# Designing a helical minibinder against a Pseudomonas DUF4398 domain

How do you grip a helical surface that has no obvious deep pocket? The site on this DUF4398 domain-containing protein, from an unclassified Pseudomonas, mixes small alanines and glycines with a few larger hydrophobic residues and many charged ones. A binder has to cover the nonpolar patches while accommodating the charges around them. Every structure and binding effect described here is inferred by computation, and none has been measured.

The target sequence is: MINSSRTLLLTLAIGGSLALAGCAGNPPTEQLASANAVIKSAEAAGGPEYAPADMKAAQDKMTQAQLLMQGQEYEQARRLIEQAEADARVAERRALAGKAQRGLHDAQQGVQQIREEGSRTPIIVQ

The starting 64-residue minibinder is: DIRRRKRRYIRIALSIIIEMRKAMRKEEEEEERGGGGRREREVRREEIEILAPALKILLILLLE

Predicted complex (target, then binder):
Amino acid sequence: MINSSRTLLLTLAIGGSLALAGCAGNPPTEQLASANAVIKSAEAAGGPEYAPADMKAAQDKMTQAQLLMQGQEYEQARRLIEQAEADARVAERRALAGKAQRGLHDAQQGVQQIREEGSRTPIIVQ
Amino acid sequence: DIRRRKRRYIRIALSIIIEMRKAMRKEEEEEERGGGGRREREVRREEIEILAPALKILLILLLE
Repeated sequence: MINSSRTLLLTLAIGGSLALAGCAGNPPTEQLASANAVIKSAEAAGGPEYAPADMKAAQDKMTQAQLLMQGQEYEQARRLIEQAEADARVAERRALAGKAQRGLHDAQQGVQQIREEGSRTPIIVQ
Repeated sequence: DIRRRKRRYIRIALSIIIEMRKAMRKEEEEEERGGGGRREREVRREEIEILAPALKILLILLLE
């Protein structure tokens, strides 16, 4: 009996302190991790090669967001992180499309070459 | 040799078509939850411009 009320009060006090620590807004740690993951995925897909402007925009926004986080402006940082993630998703999509376009171009030339080879070896007809 | 190259290009065209359709379907689901921006619409147009020629190549190789 003796420690249940004190344990509950201590738990509420600790919980209350954590809530008060977040009164300036919570640091956007989840959004930061998500944006970094998408940026890494875009880099792996070839974003720097196929979408350098979108990759630069995403990275610049992440840098600006980190500065805002140091100044405890978490809401503005969160918005930049979300924008950086969107830019990275566009970069990843463009990288995938760019690789597909290169493969398409190579296939188009290969098909044309096959058709030209067929024309140079005429079918012998009686 | 020509048959092997022809099969290779068929596989390439099919791979492009499959991957682009998967990407476009995923993007449509994401855009239904939130409106797409101008850059997202530009990328979708780029994807469509890839899909049509890839289908044309596939048809040419299969109809030969």

The binder lays two helices along the site. Its Y9, I16 and M20 on helix 1, with I50, P53, I57 and L61 on helix 2, cover the target from A97 to I114. Charged binder residues near the turn between the helices meet the target's D54, D87, R89, R93 and R94. Each mutant is built from, and compared with, the best design so far, called the reference. Swaps are always in the binder.

## I2V, I12V and E47R

The mutant carrying I2V, I12V and E47R scores far below the reference, and no reliable pose emerges. The two isoleucines, both on helix 1, only graze the target, whereas E47 on helix 2 forms a salt bridge with the target's R93. An arginine here could turn attraction into repulsion, although its effect cannot be separated from those of the valines.

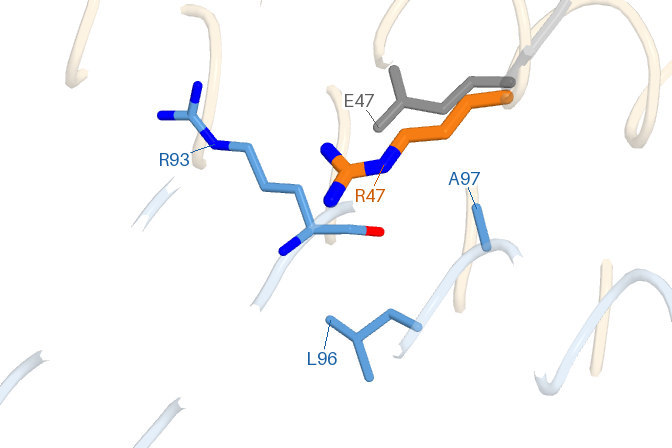
E47R is shown with target R93, L96 and A97, with the old side chain gray, the new one orange and target residues blue. Only one of the repeated predictions is pictured each time, with dashes for its possible hydrogen bonds; the discussion ignores those that don't recur across predictions.

## E47L, I50M and I57Q

Together, E47L, I50M and I57Q are predicted to be strongly deleterious, leaving the binder's placement uncertain. In the reference, I50 rests on the target's A97, A100 and Q101, and I57 on its A107 and Q108. A flexible methionine and a polar glutamine may cover these patches less well, while leucine gives up the bridge to target R93. Any of the three could contribute.

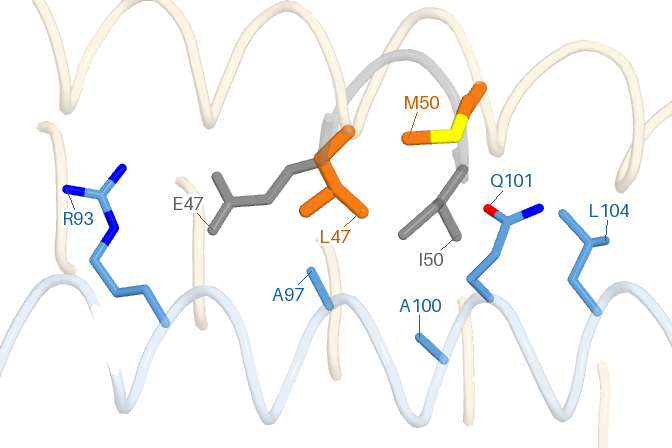
I50M and E47L are laid onto the earlier pose beside target R93, A97, A100, Q101 and L104.

## R39K

R39K outperforms the reference in silico. Early in helix 2, the arginine bridges to the target's D54 and D87 and lies against V90, but it also approaches the positive target residue K61. Lysine keeps the favorable contacts without that close approach, which plausibly explains the gain. K39 is carried forward.

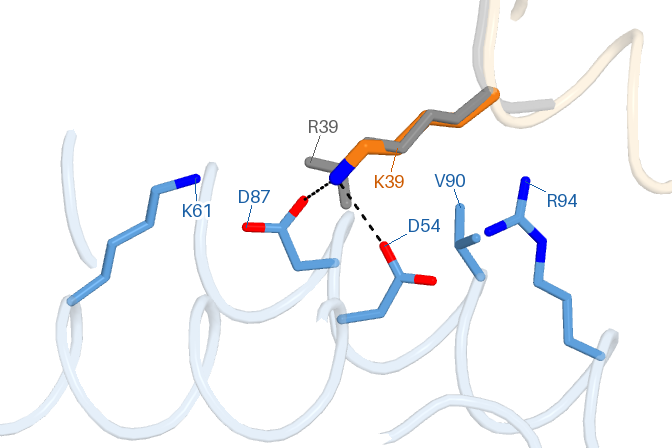
R39K is shown with target D54, K61, D87, V90 and R94.

## E27D

Shortening a helix 1 acid with E27D is predicted to be deleterious. Glutamate both pairs with the target's R93 and packs against it, while aspartate keeps only the salt bridge. The missing methylene seems to matter, a reminder that charged side chains also supply nonpolar surface.

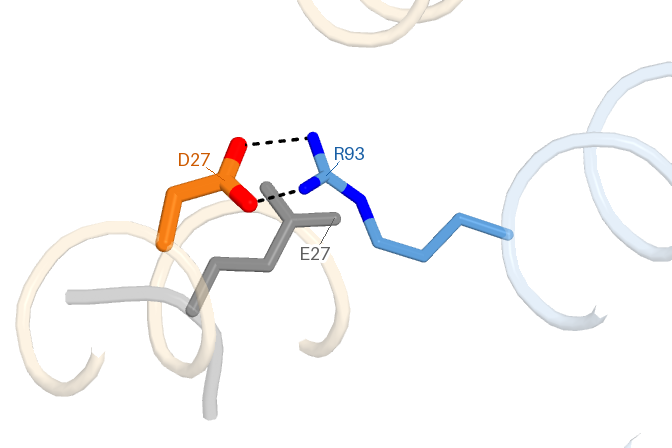
E27D is shown beside target R93.

## E46W

With E46W, the mutant scores far below the reference. The helix 2 glutamate only brushes the target's R94, whereas tryptophan lies against R94, A97 and Q101, and the binder's I57 also gains contact with target L104. These added contacts do not explain the drop, and E46 stays.

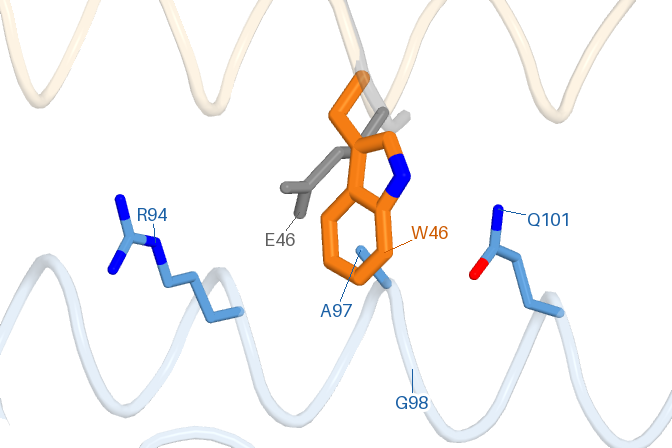
E46W is shown with target R94, A97, G98 and Q101.

## E40Q, E47M and E64D

The combination of E40Q, E47M and E64D is predicted to be beneficial. Q40 settles against the target's V90, which the glutamate had only skimmed, and a neutral amide may suit that hydrophobic neighbor better. M47 gives up the bridge to target R93 and lightly touches A97. The terminal D64 loses a faint contact with target R115.

The binder's E30 now pairs with R93 in place of E27, and the bridge from position 47 is evidently dispensable in this setting. No single swap can take the credit, and all three enter the reference.

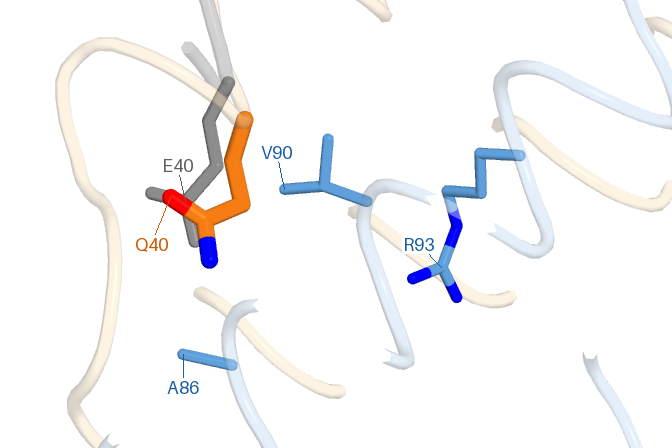
E40Q is shown with target A86, V90 and R93.

## K26E, E46K and A54S

Combining K26E, E46K and A54S makes the design underperform badly in silico, with no dependable pose. K26E might be expected to relieve a like-charge encounter with the target's R93. However, E46K puts a positive charge near target R94, and A54S puts a hydroxyl near the hydrophobic target L104. Either could be costly, but the cause is unresolved.

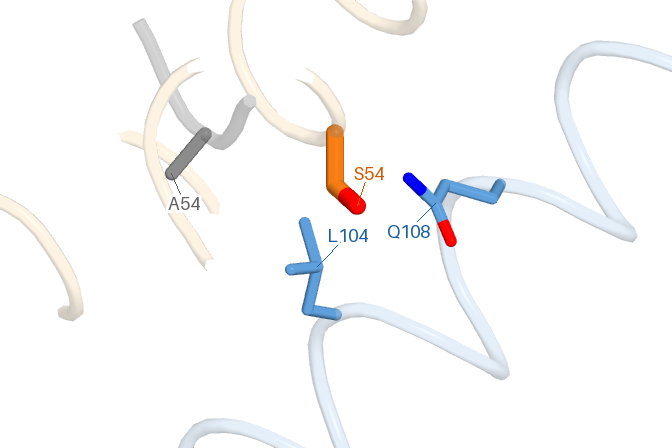
A54S is laid onto the earlier pose beside target L104 and Q108.

## E27T and A54G

The E27T and A54G mutant scores below the reference. Threonine hardly reaches the target's R93, against which E27 packs, echoing the result with aspartate. Position 54 grazes target L104 before and after, though glycine may make helix 2 less stable.

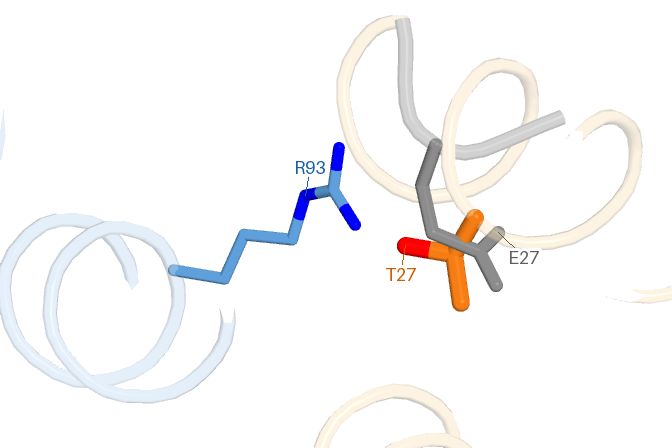
E27T is shown beside target R93.

## E27Q, I50E and A54G

For E27Q, I50E and A54G, the predicted effect is strongly deleterious, and the binder finds no convincing placement. I50E is a natural suspect, since it sets a charge where isoleucine covers the target's A97, A100 and Q101. Losing the acid beside target R93 and adding a helical glycine could also hurt.

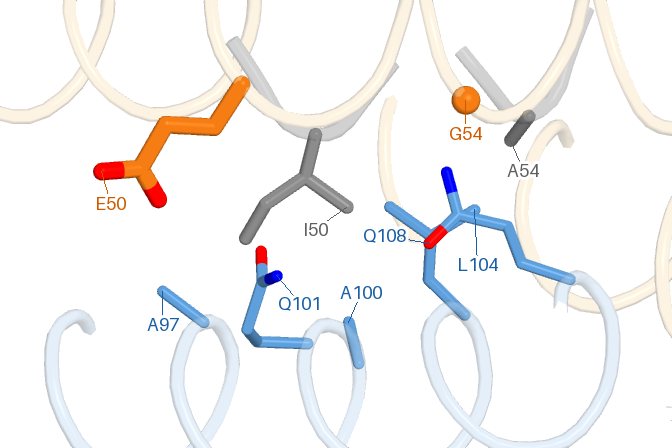
I50E and A54G are laid onto the earlier pose beside target A97, A100, Q101, L104 and Q108.

## E46W and I60E

Paired, E46W and I60E score above the reference. Tryptophan replaces a marginal contact with the target's R94 by lying over A97 and G98 and hydrogen bonding to Q101. Such small target residues leave room for a flat ring. Near the end of helix 2, E60 forms a salt bridge with target R115, where isoleucine had no lasting contact.

Elsewhere, the binder's I12 gains packing on target G103, while the bridges from K39 to target D87 and from E42 to target R94 disappear. E46W alone fared poorly in an earlier background, so the gain may reflect E60, the intervening swaps or the ring's different seating. Both swaps are kept.

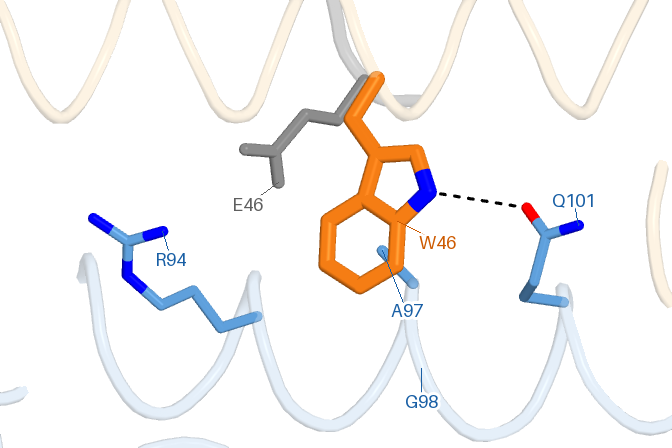
E46W is shown with target R94, A97, G98 and Q101.

## R7A, E30R and W46F

R7A, E30R and W46F together underperform the reference by a wide margin in silico. Position 7 has no stable target contact in either form. Late in helix 1, E30R replaces salt bridges to the target's R89 and R93 with like-charge encounters. F46 still packs on target A97 and Q101, but loses G98 and cannot donate tryptophan's hydrogen bond. The binder's I12 and K26 also lose their respective contacts with target G103 and E92, so the damage may have several sources.

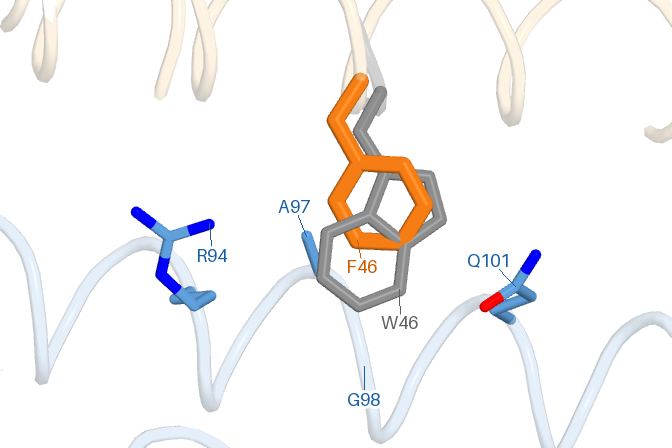
W46F is shown with target R94, A97, G98 and Q101.

## E30R and L63S

E30R with L63S is predicted to be deleterious. Neither residue at position 63 engages the target steadily, which points toward R30 and its positive charge beside target R89. The binder's E27 picks up a bridge to target R93 and M47 packs against that arginine, apparently without making up the loss.

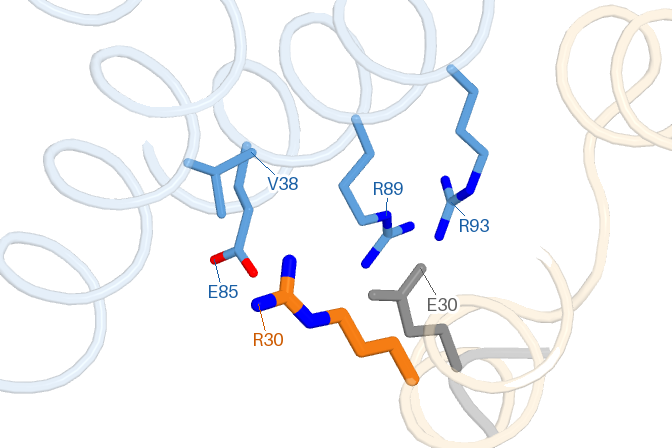
E30R is shown with target V38, E85, R89 and R93.

## E30R

On its own, E30R scores below the reference. Arginine still packs against the target's R89, but the bridges to R89 and R93 are gone, and the binder's E27 again takes over R93. This isolates the swap and suggests that the arginine pair favors a negative partner at position 30.

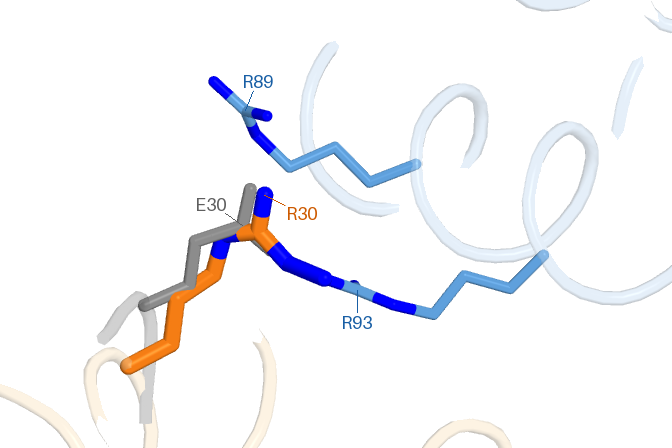
E30R is shown with target R89 and R93.

## K39V and Q40R

Introducing K39V and Q40R is predicted to be highly deleterious. Valine cannot bridge to the target's D54 and scarcely meets V90, while R40 loses glutamine's packing on V90. On helix 1, I12 loses target G103 and M20 loses target L96 and A97. The start of helix 2 may therefore help seat the whole binder.

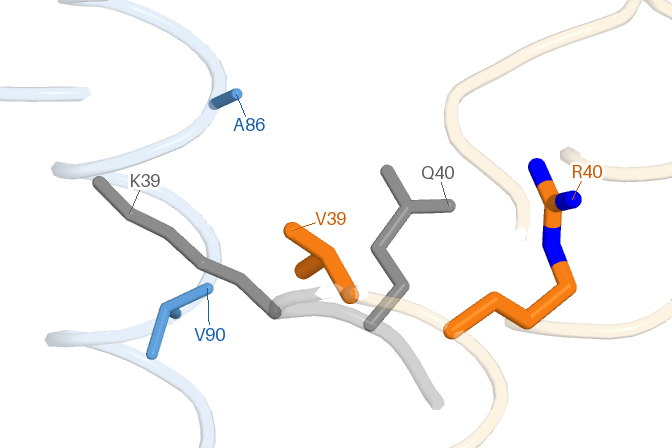
K39V and Q40R are shown with target A86 and V90, with the old binder laid onto the new pose.

## I12H

The single swap I12H underperforms in silico. Isoleucine packs on the target's G103, where the absence of a side chain exposes the helix backbone. Histidine makes no sustained contact, perhaps because its polar ring fits this shallow spot poorly.

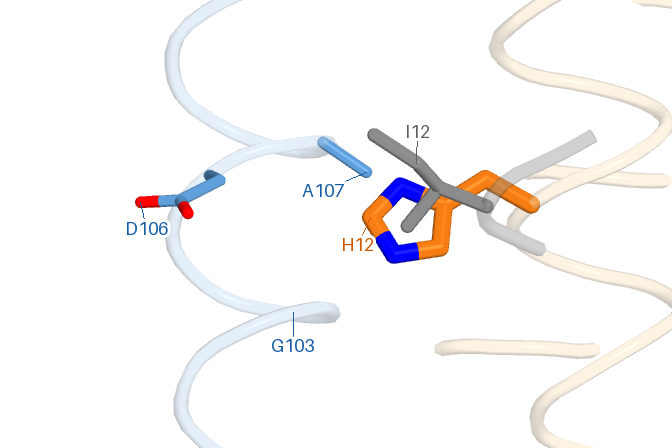
I12H is shown with target G103, D106 and A107.

## R5H, R8M and A23L

With R5H, R8M and A23L in helix 1, the design scores far below the reference. The shorter, mostly neutral H5 loses arginine's bridge to the target's E117 and most of its contact with I114. Position 8 stays out of steady contact.

L23 packs on target R93 and L96, which alanine only grazed, but the binder's M20 loses L96, and I12 and K26 lose their target partners too. The larger leucine may displace its neighbors, although the lost bridge at position 5 is also a plausible cause.

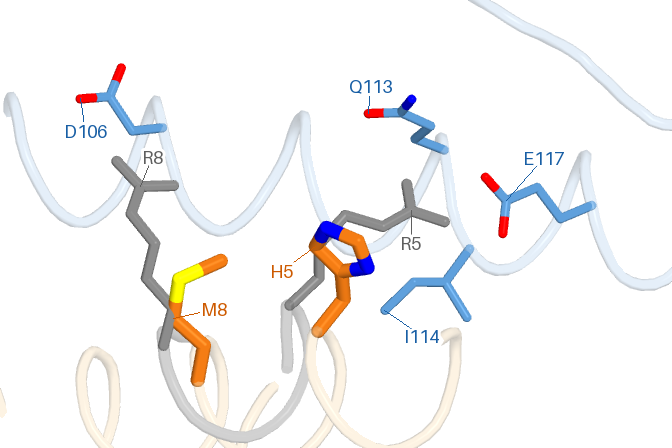
R5H and R8M are shown with target D106, Q113, I114 and E117.

## I12N, E27Q and I57M

The mutant combining I12N, E27Q and I57M is predicted to be deleterious. Like histidine, N12 loses the target's G103, and Q27 barely reaches target R93. M57 keeps target A107 and Q108 and adds L104. The binder's K39 regains target D87, but K6 loses target I114 and K26 loses target E92. The weakened helix 1 contacts may outweigh the additions, and M57's own effect remains unknown.

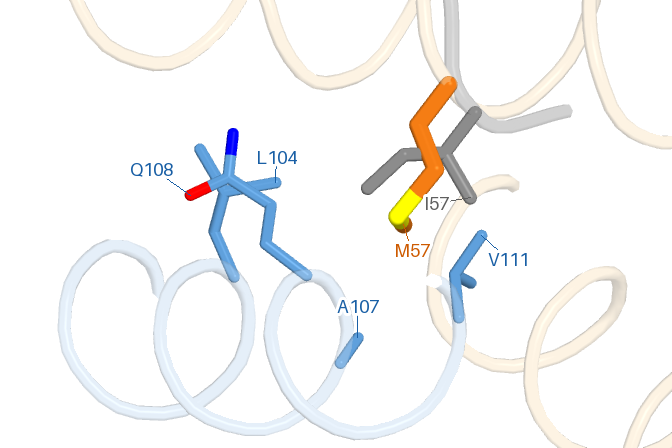
I57M is shown with target L104, A107, Q108 and V111.

## E30Q and V43Y

E30Q and V43Y leave the mutant scoring far below the reference, without a trustworthy pose. Glutamine removes the charge that pairs with the target's R89 and R93. On helix 2, V43 nestles against target R93 and R94, where tyrosine may simply be too large. The two effects cannot be separated.

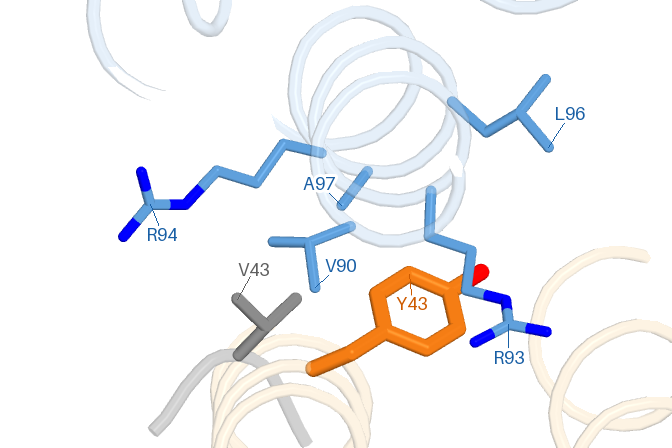
V43Y is shown with target V90, R93, R94, L96 and A97.

## The resulting design

The best design is the reference established by E46W and I60E, which also carries R39K, E40Q, E47M and E64D. It scores far above the starting design, and its interface is predicted with confidence.

Its sequence is: DIRRRKRRYIRIALSIIIEMRKAMRKEEEEEERGGGGRKQREVRRWMIEILAPALKILLELLLD

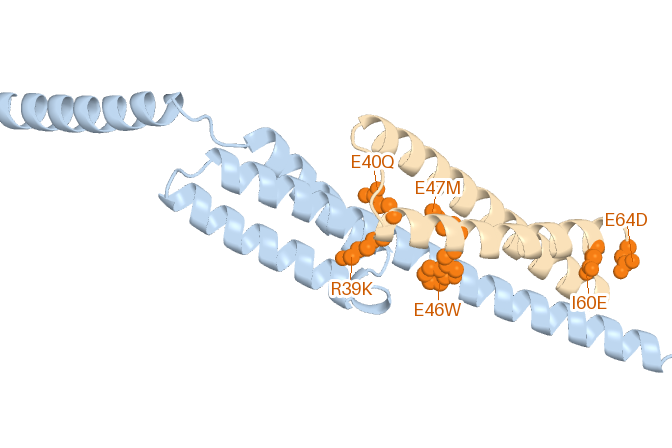
The final complex shows the target in pale blue, the binder in pale orange and side chains that differ from the start as orange spheres.

## What this target wants from a binder

The predictions favor nonpolar cover along the target from L96 to I114. The binder supplies it through Y9, I12, I16 and M20 on helix 1 and I50, P53, I57 and L61 on helix 2, although several of these were never varied. A compact V43 sits against target R93 and R94. Tryptophan at position 46 can cover target A97 and G98 and bond to Q101, but its value depends on context.

Around this core, the models favor matched charges with enough reach. Binder E30 meets target R89 and R93, E27 packs on R93, and lysine at 39 is preferred to arginine near target D54, with a neutral Q40 alongside on target V90. At the other end, binder R5 pairs with target E117 and E60 with target R115. The evidence is clearest at positions 12, 27, 30 and 39, where single swaps separate the alternatives.

The predictions argue against a positive charge at 30, a shortened side chain at 27 and polar residues at 12. More tentatively, they discourage charge at 50, bulk at 43 and removing the bridges at 5 and 39. Extra contacts alone do not guarantee better predicted binding, so judge each swap by what happens across the whole interface.